Changing a nanobody against PTS lactose/cellobiose transporter subunit IIA

The target is PTS lactose/cellobiose transporter subunit IIA from Latilactobacillus curvatus.

Target sequence: MENMEEISFNIITYSGQAKANVMAAIDASRKFTGDKAEIEALVTEARNHLKTAQESHFKVLSQYAKDQVNIIDPLYMHAEDQMMSAETFLDFANELIETNIALYELRGRLK

Starting nanobody, numbered sequentially rather than by an antibody scheme: QVQLVESGGGLAKPGGSLRLSCVATGTFSRRLLMGWYRQAPGKDRELVAEIFYYGMTNYADSVKGRFTISRDDAKNAVYLQMSDLKSEDTAVYYCNILVSRRARGGRIFRAYWGQGTRVTVSS

Folding the sequences together gives this model.
């Protein structure tokens, strides 16, 4: 098993990077002018960072499942919380981005 | 209490296919690690395949490219599609679900196992 402290910091780091990209994507969607390319790139990058965090998380879970050994590591638990927070945030942000795009389209019709 | 109901085992010829199914009762969290293990006579139980809720999978080297694990969270089910079966795949196959809960400063795991379903591949 790799160093748990290093794995935990990697999970935290990539989860944070995913959240930052999600926030940037939401901001871009508020400024949407008809081209989705920037929004899509930011969401894709967020999902890729999240996937990197999930890969590290899966290595830990699969090892502990095989050995059925409890995890007693507050740093790892914090890392898992951050990853799951990022997962939820991305799911919700996708809905918010769709709404912002729809608002842009509606405003165009009102003009 | 989680209970696992396995099905789909049986006799197959080399090159054949079988599909194993395992349905869990007593749903906990969608954040389950589900898997299949197998035990041949006189050997230790070994991991065959596992899948976690975000879709990542792990396969034993001996089954990569031939077996596919999948899950259906609505049914609390995990499946193992076995193709290109070989005599060395003969074993009792066990469904496994790893459930966890948070405890002070950590995470406690509890594994649930099915009773096993026999797969026999004879030439």

All structures and binding effects here are computed, not measured.

1. The first mutant is M56T+F109W. In the starting design, our first parent, CDR2 Met56 lies against target Lys51, Gln54, Glu55 and Phe58, and CDR3 Phe109 against target Leu61, Tyr64 and Ile71. Applied to the parent, the pair is predicted to strongly disfavor binding. No reliable pose emerges, so contacts cannot show which change is responsible.

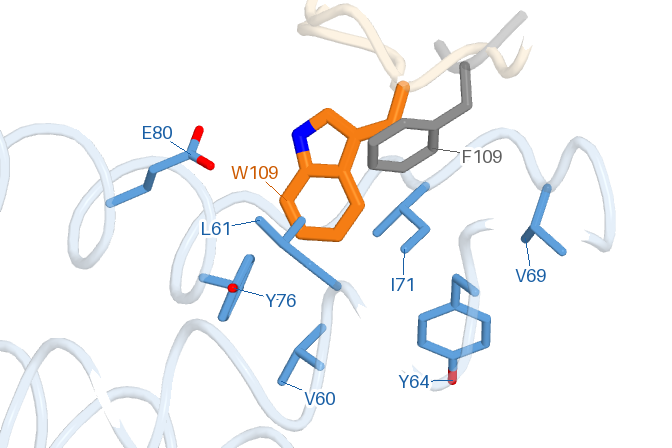
F109W near target Leu61, Tyr64 and Ile71, with the old side chain gray, the new one orange and target residues blue. The close-ups each come from a single predicted structure, whose polar contacts are dashed; a bond that most other predictions lack is treated as absent in the text.

2. Next is Y53R+Y54Q in CDR2. Tyr53 hydrogen-bonds to target Glu87, while binder Tyr54 rests on target Gln54, His57 and Phe58. Engineered into the parent, these changes greatly loosen predicted binding. The complex cannot be placed with confidence, perhaps because two neighboring aromatic contacts go at once.

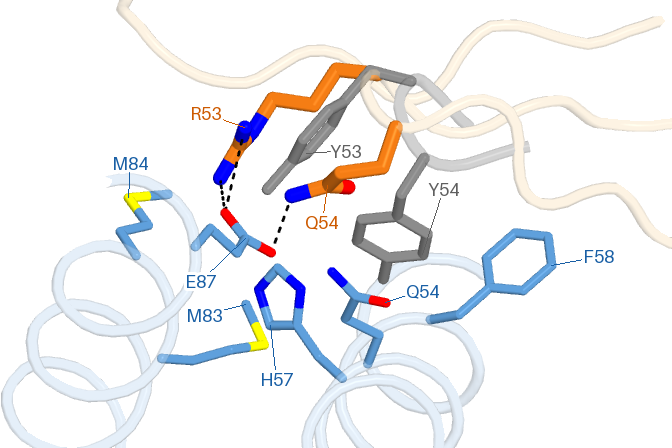
Y53R and Y54Q near target Gln54, His57, Phe58 and Glu87.

3. Y53F+Y54H replaces the same tyrosines, both hydrogen-bonded to the target, with other rings. The computed result is a large loss relative to the parent. Again there is no dependable pose, suggesting that rings alone are not enough here.

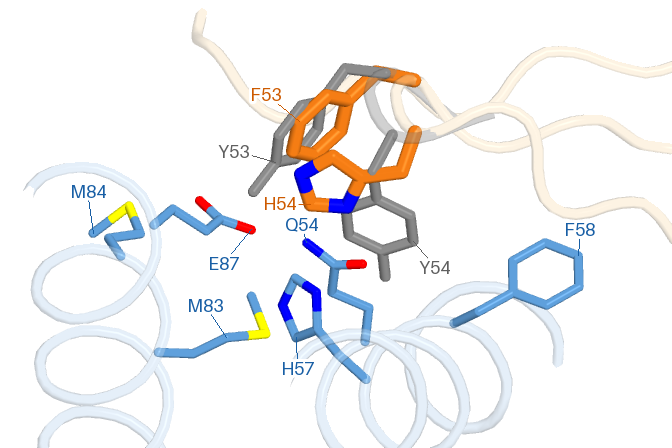
Y53F and Y54H near target His57, Phe58 and Glu87.

4. In M56L+T57I+S100R, Met56 is the binder residue spanning target Lys51 to Phe58, Thr57 only grazes that Phe58, and CDR3 Ser100 has no lasting contact. For predicted binding, the combination is harmful. Arg100 pairs with target Glu80, but Leu56 covers only target Glu55 and Phe58, and binder Arg102 loses target Met77 and Asp81. Those losses may outweigh the new salt bridge.

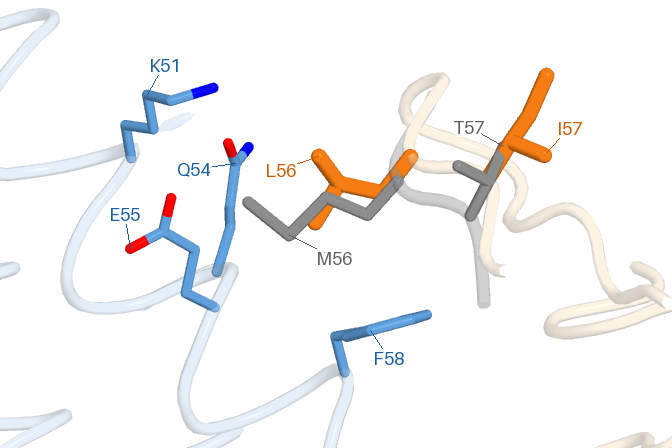
M56L and T57I near target Lys51, Glu55 and Phe58.

5. Y54R+M56L+F109Y changes both CDR2 residues lying across target Gln54 and Phe58, plus the CDR3 ring on target Leu61 and Tyr64. With these in place, predicted binding rises sharply, and this becomes the parent. The pose shifts: Arg54 forms a salt bridge with target Asp91, and CDR1 Leu32 and Leu33 meet target Leu61. Tyr109 keeps target Leu61 and Tyr64, adds Ile72 and Tyr76, and hydrogen-bonds to Glu80. Matching the target's acidic side chains plausibly helps, though no single change can be credited.

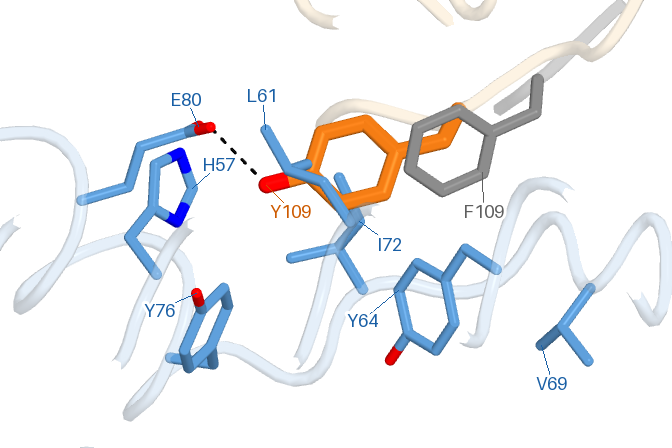
F109Y near target Leu61, Tyr64, Tyr76 and Glu80.

6. Now take R30S+R107E+Y109F. CDR1 Arg30 touches target Met84, CDR3 Arg107 bridges target Glu80 and Asp81, and Tyr109 also bonds to that Glu80. This set is predicted to be very detrimental to binding. Ser30 loses contact, Phe109 lacks the bonding hydroxyl, and Glu107 puts negative charge beside target Glu80. Repulsion probably contributes.

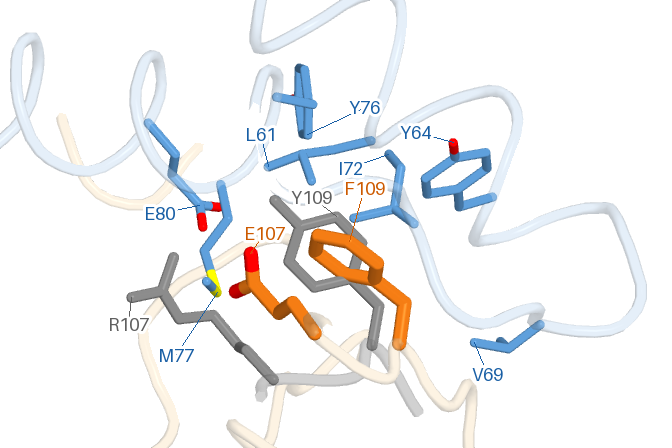
R107E and Y109F near target Tyr64, Met77 and Glu80.

7. R107I alone replaces the arginine that lies on target Ile72 and Met77 and pairs with Glu80 and Asp81. It is predicted to disfavor binding. Ile107 still packs against target Tyr76, Met77 and Glu80, and binder Arg102 takes over the salt bridges. Neither seems to substitute for a positive charge at 107.

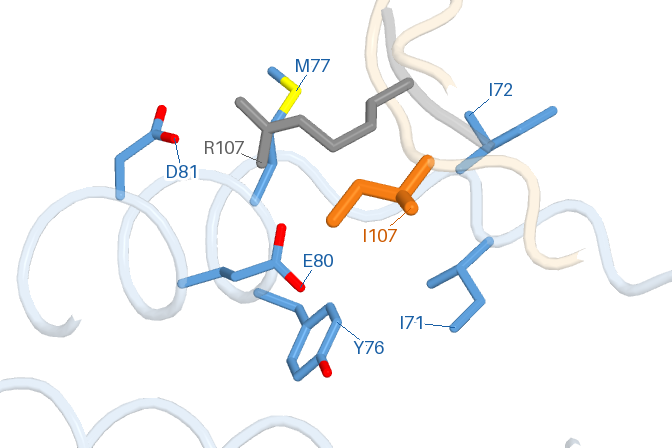
R107I near target Met77, Glu80 and Asp81.

8. In R54Q+G106D+Y109T, binder Arg54 starts out paired with target Asp91, Gly106 brushes target Met77, and Tyr109 sits among target Leu61, Tyr64 and Tyr76. The changes loosen modelled binding substantially. Binder Gln54 hydrogen-bonds to target Glu87 but has no salt bridge, Asp106 makes no stable contact, and Thr109 hardly reaches the surface. Lost charge and lost packing probably both matter.

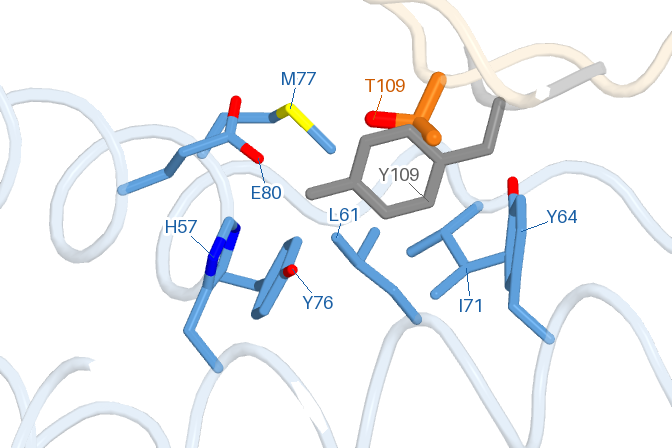
Y109T near target Leu61, Tyr64, Tyr76 and Glu80.

9. T57I+S100R revisits two binder positions with little or no target contact. The predicted result is a gain over the parent, and both changes are carried forward. Ile57 remains marginal, while Arg100 forms salt bridges with target Glu80 and Asp81, making it the likelier contributor. Both changes were in mutant 4, which lost ground, so their value apparently depends on the surrounding residues and pose.

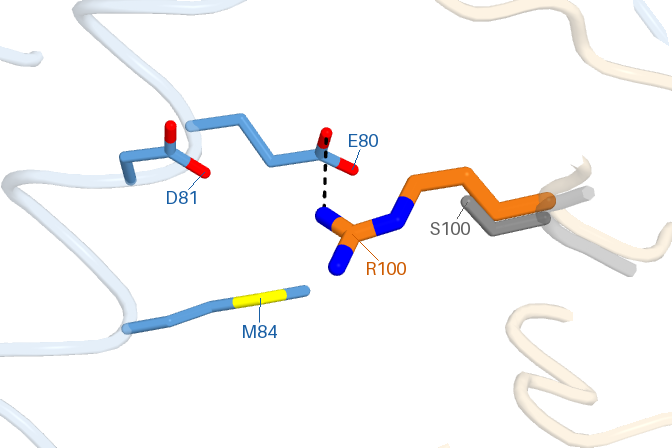
S100R near target Glu80, Asp81 and Met84.

10. L98V shortens a CDR3 side chain that contacts target Leu61, Tyr64 and Ala65. For binding, this is computed to be harmful. Val98 no longer reaches target Leu61, and binder Arg107 loses its hold on target Ile72. Leucine's extra length may help seat the whole loop.

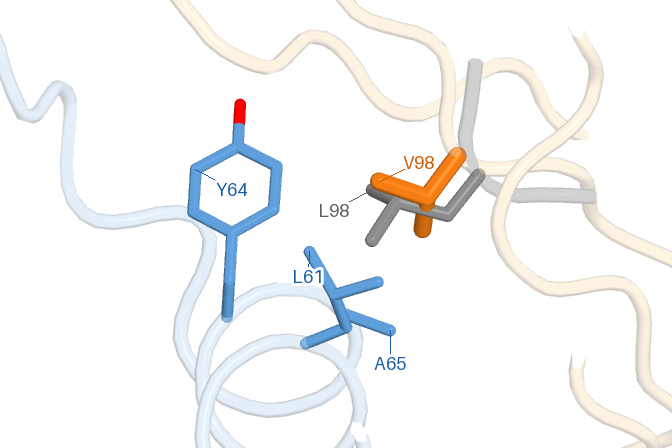
L98V near target Leu61, Tyr64 and Ala65.

11. Y53F removes just the hydroxyl from a binder ring that lies on target Met84 and Glu87 and hydrogen-bonds to the latter. With it in place, predicted binding falls steeply. Phe53 only skims target Met84, and binder Arg54 loses its bridge to target Asp91. The bond to Glu87 appears to position this part of CDR2.

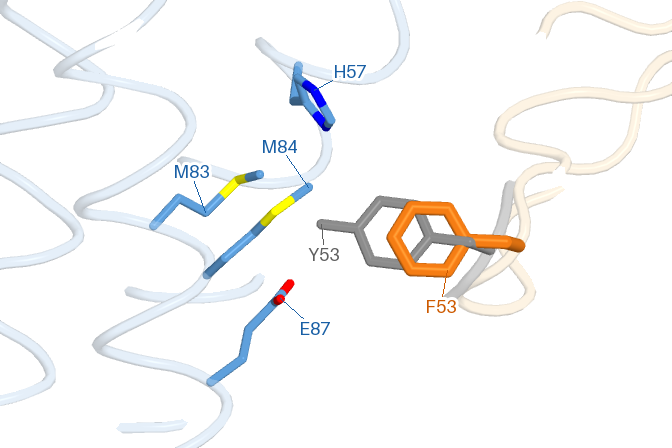
Y53F near target Met84 and Glu87.

12. Y109R swaps out the binder tyrosine that touches target Leu61, Tyr64, Ile72, Tyr76 and Glu80. It is predicted to be strongly detrimental to binding. Arg109 makes a salt bridge with target Glu80 but gives up Leu61 and Tyr76. Charge apparently cannot replace a ring's packing in this largely hydrophobic site.

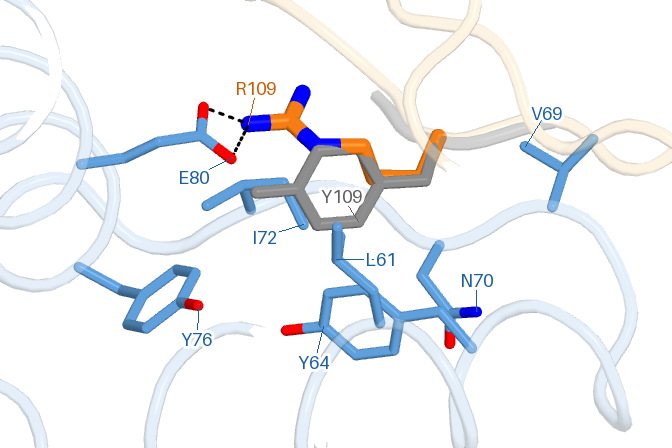
Y109R near target Leu61, Tyr64, Tyr76 and Glu80.

13. I108G removes a CDR3 side chain resting on target Asn70 and Ile71. Applied to the parent, it is expected to disfavor binding. Gly108 makes only glancing contacts, and neighboring Arg107 loses its backbone hydrogen bond to target Ile72. Less packing and a floppier backbone could both contribute.

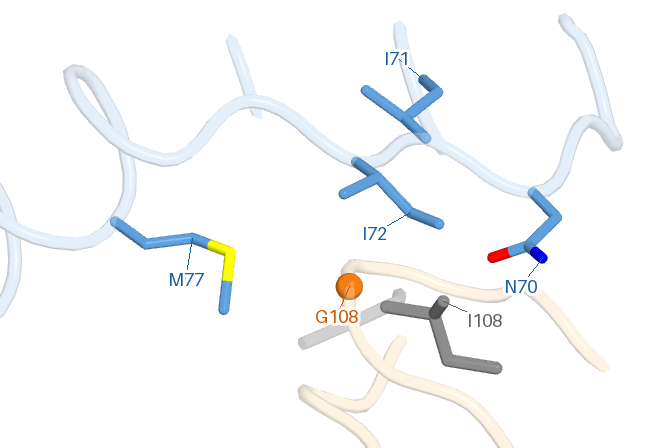
I108G near target Asn70, Ile71 and Ile72.

14. Y53E+R100E+Y109R alters three partners of the target's acids: Tyr53 bonds to Glu87, Arg100 to Glu80 and Asp81, and Tyr109 to Glu80. The changes markedly loosen predicted binding. Neither new glutamate keeps a contact, as one might expect facing like charges, and Arg109 has only a bridge to target Glu80. Y109R was costly alone, so the glutamates' share is unclear.

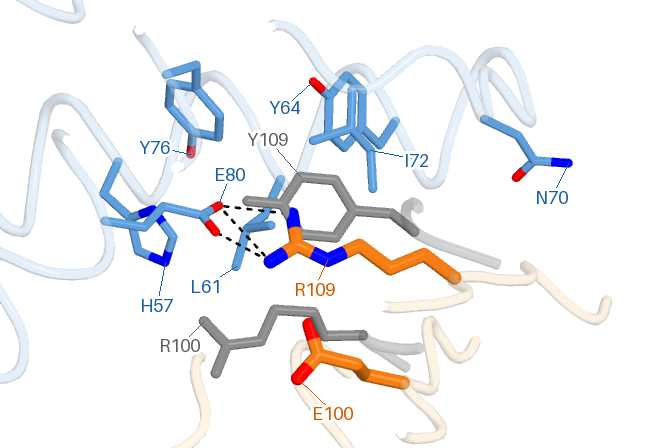
R100E and Y109R near target Tyr64, Tyr76 and Glu80.

15. F52S removes a CDR2 ring that contacts target Gln54, His57, Phe58 and Leu61. The computed result is a gain, giving a new parent. Ser52 touches only target Phe58, while binder Leu56 reaches target Lys51 and Tyr109 adds a hydrogen bond to target Tyr76. A smaller residue may let the loops settle better, but the contacts do not clearly explain the gain.

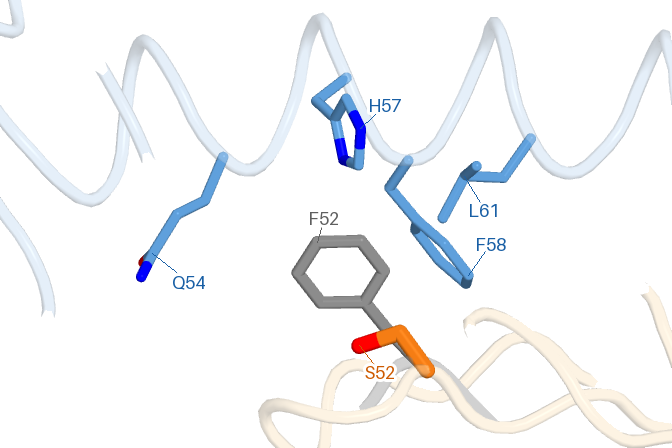
F52S near target Gln54, His57, Phe58 and Leu61.

16. In Y109W+R110G, the binder's Tyr109 starts with hydrogen bonds to target Tyr76 and Glu80, and Arg110 lies on target Val69. For predicted binding, the pair is very harmful. Trp109 packs broadly but lacks the bond to target Tyr76 and the backbone bond to Asn70, and Gly110 loses contact. Either the larger ring or the flexible glycine might unsettle CDR3.

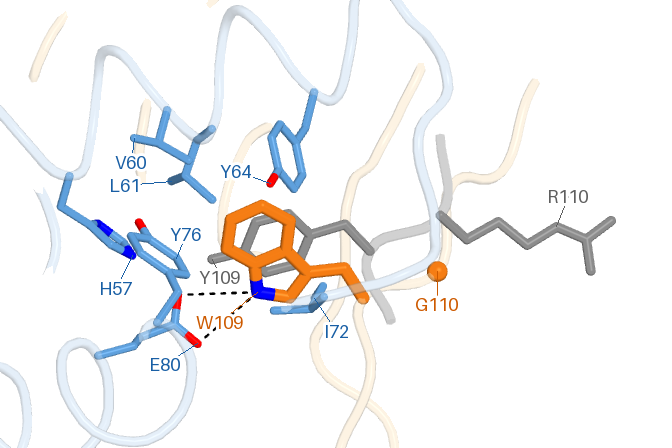
Y109W and R110G near target Leu61, Tyr64, Tyr76 and Glu80.

17. S52T+Y53R changes the binder serine on target Phe58 and the tyrosine on target Met84 and Glu87. With both in place, predicted binding stays about level, and the parent is kept. Thr52 still touches target Phe58, while Arg53 keeps Met84 and forms a salt bridge with Glu87. Unlike phenylalanine, arginine preserves a polar link to that acid, which may be why it is tolerated in this parent.

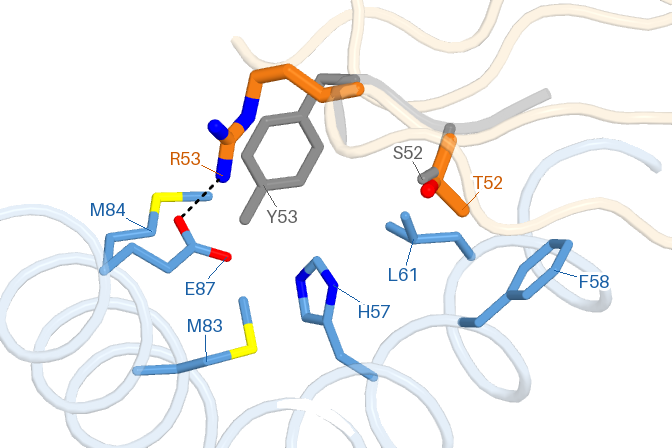
S52T and Y53R near target Phe58, Met84 and Glu87.

18. R107G+Y109K replaces the binder arginine bridging target Glu80 and Asp81 and the tyrosine bonded to target Tyr76 and Glu80. This is predicted to be detrimental to binding. Gly107 scarcely meets target Met77, while Lys109 pairs with target Glu80 and keeps Leu61 and Tyr64 but loses Ile72 and Tyr76. One new salt bridge probably cannot cover those losses.

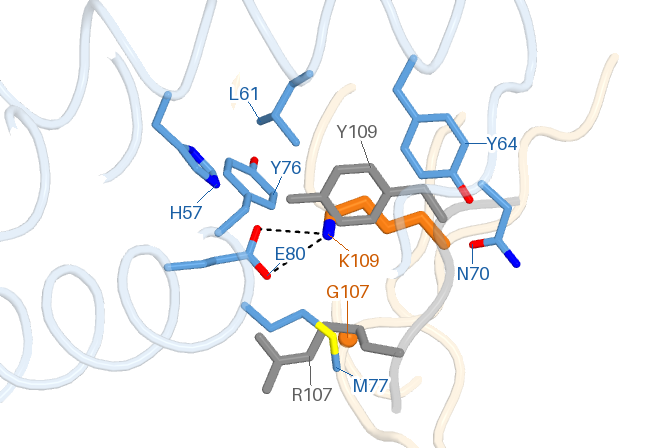
R107G and Y109K near target Tyr64, Met77 and Glu80.

The best design overall is mutant 15, carrying F52S+Y54R+M56L+T57I+S100R+F109Y. It has a confidently modelled interface and is predicted to bind far better than the start.

Final sequence: QVQLVESGGGLAKPGGSLRLSCVATGTFSRRLLMGWYRQAPGKDRELVAEISYRGLINYADSVKGRFTISRDDAKNAVYLQMSDLKSEDTAVYYCNILVRRRARGGRIYRAYWGQGTRVTVSS

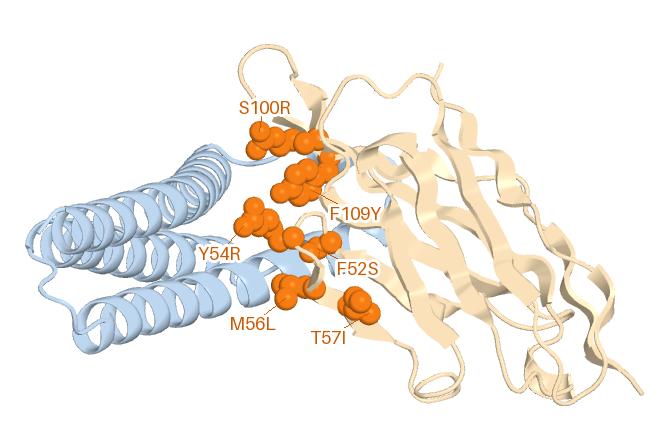
The whole final complex, with the target pale blue, the binder pale orange and side chains that differ from the start as orange spheres.

The predictions favor a binder that meets the target's acids with positive charges and hydrogen-bond donors. That means arginines at binder 100 and 107 for target Glu80 and Asp81, arginine at binder 54 for target Asp91, and tyrosine or possibly arginine at binder 53 for target Glu87. Tyrosine is favored at binder 109, where it packs on target Leu61 and Tyr64 while bonding to Tyr76 and Glu80. Binder Leu98 and Ile108 supply hydrophobic support, and target Phe58 is covered by binder Leu56 and a small residue at 52.

The same predictions argue against acidic side chains facing the target's acids, phenylalanine at binder 53, trading the ring at 109 for a charge, and trimming the CDR3 side chains at 98, 107 or 108.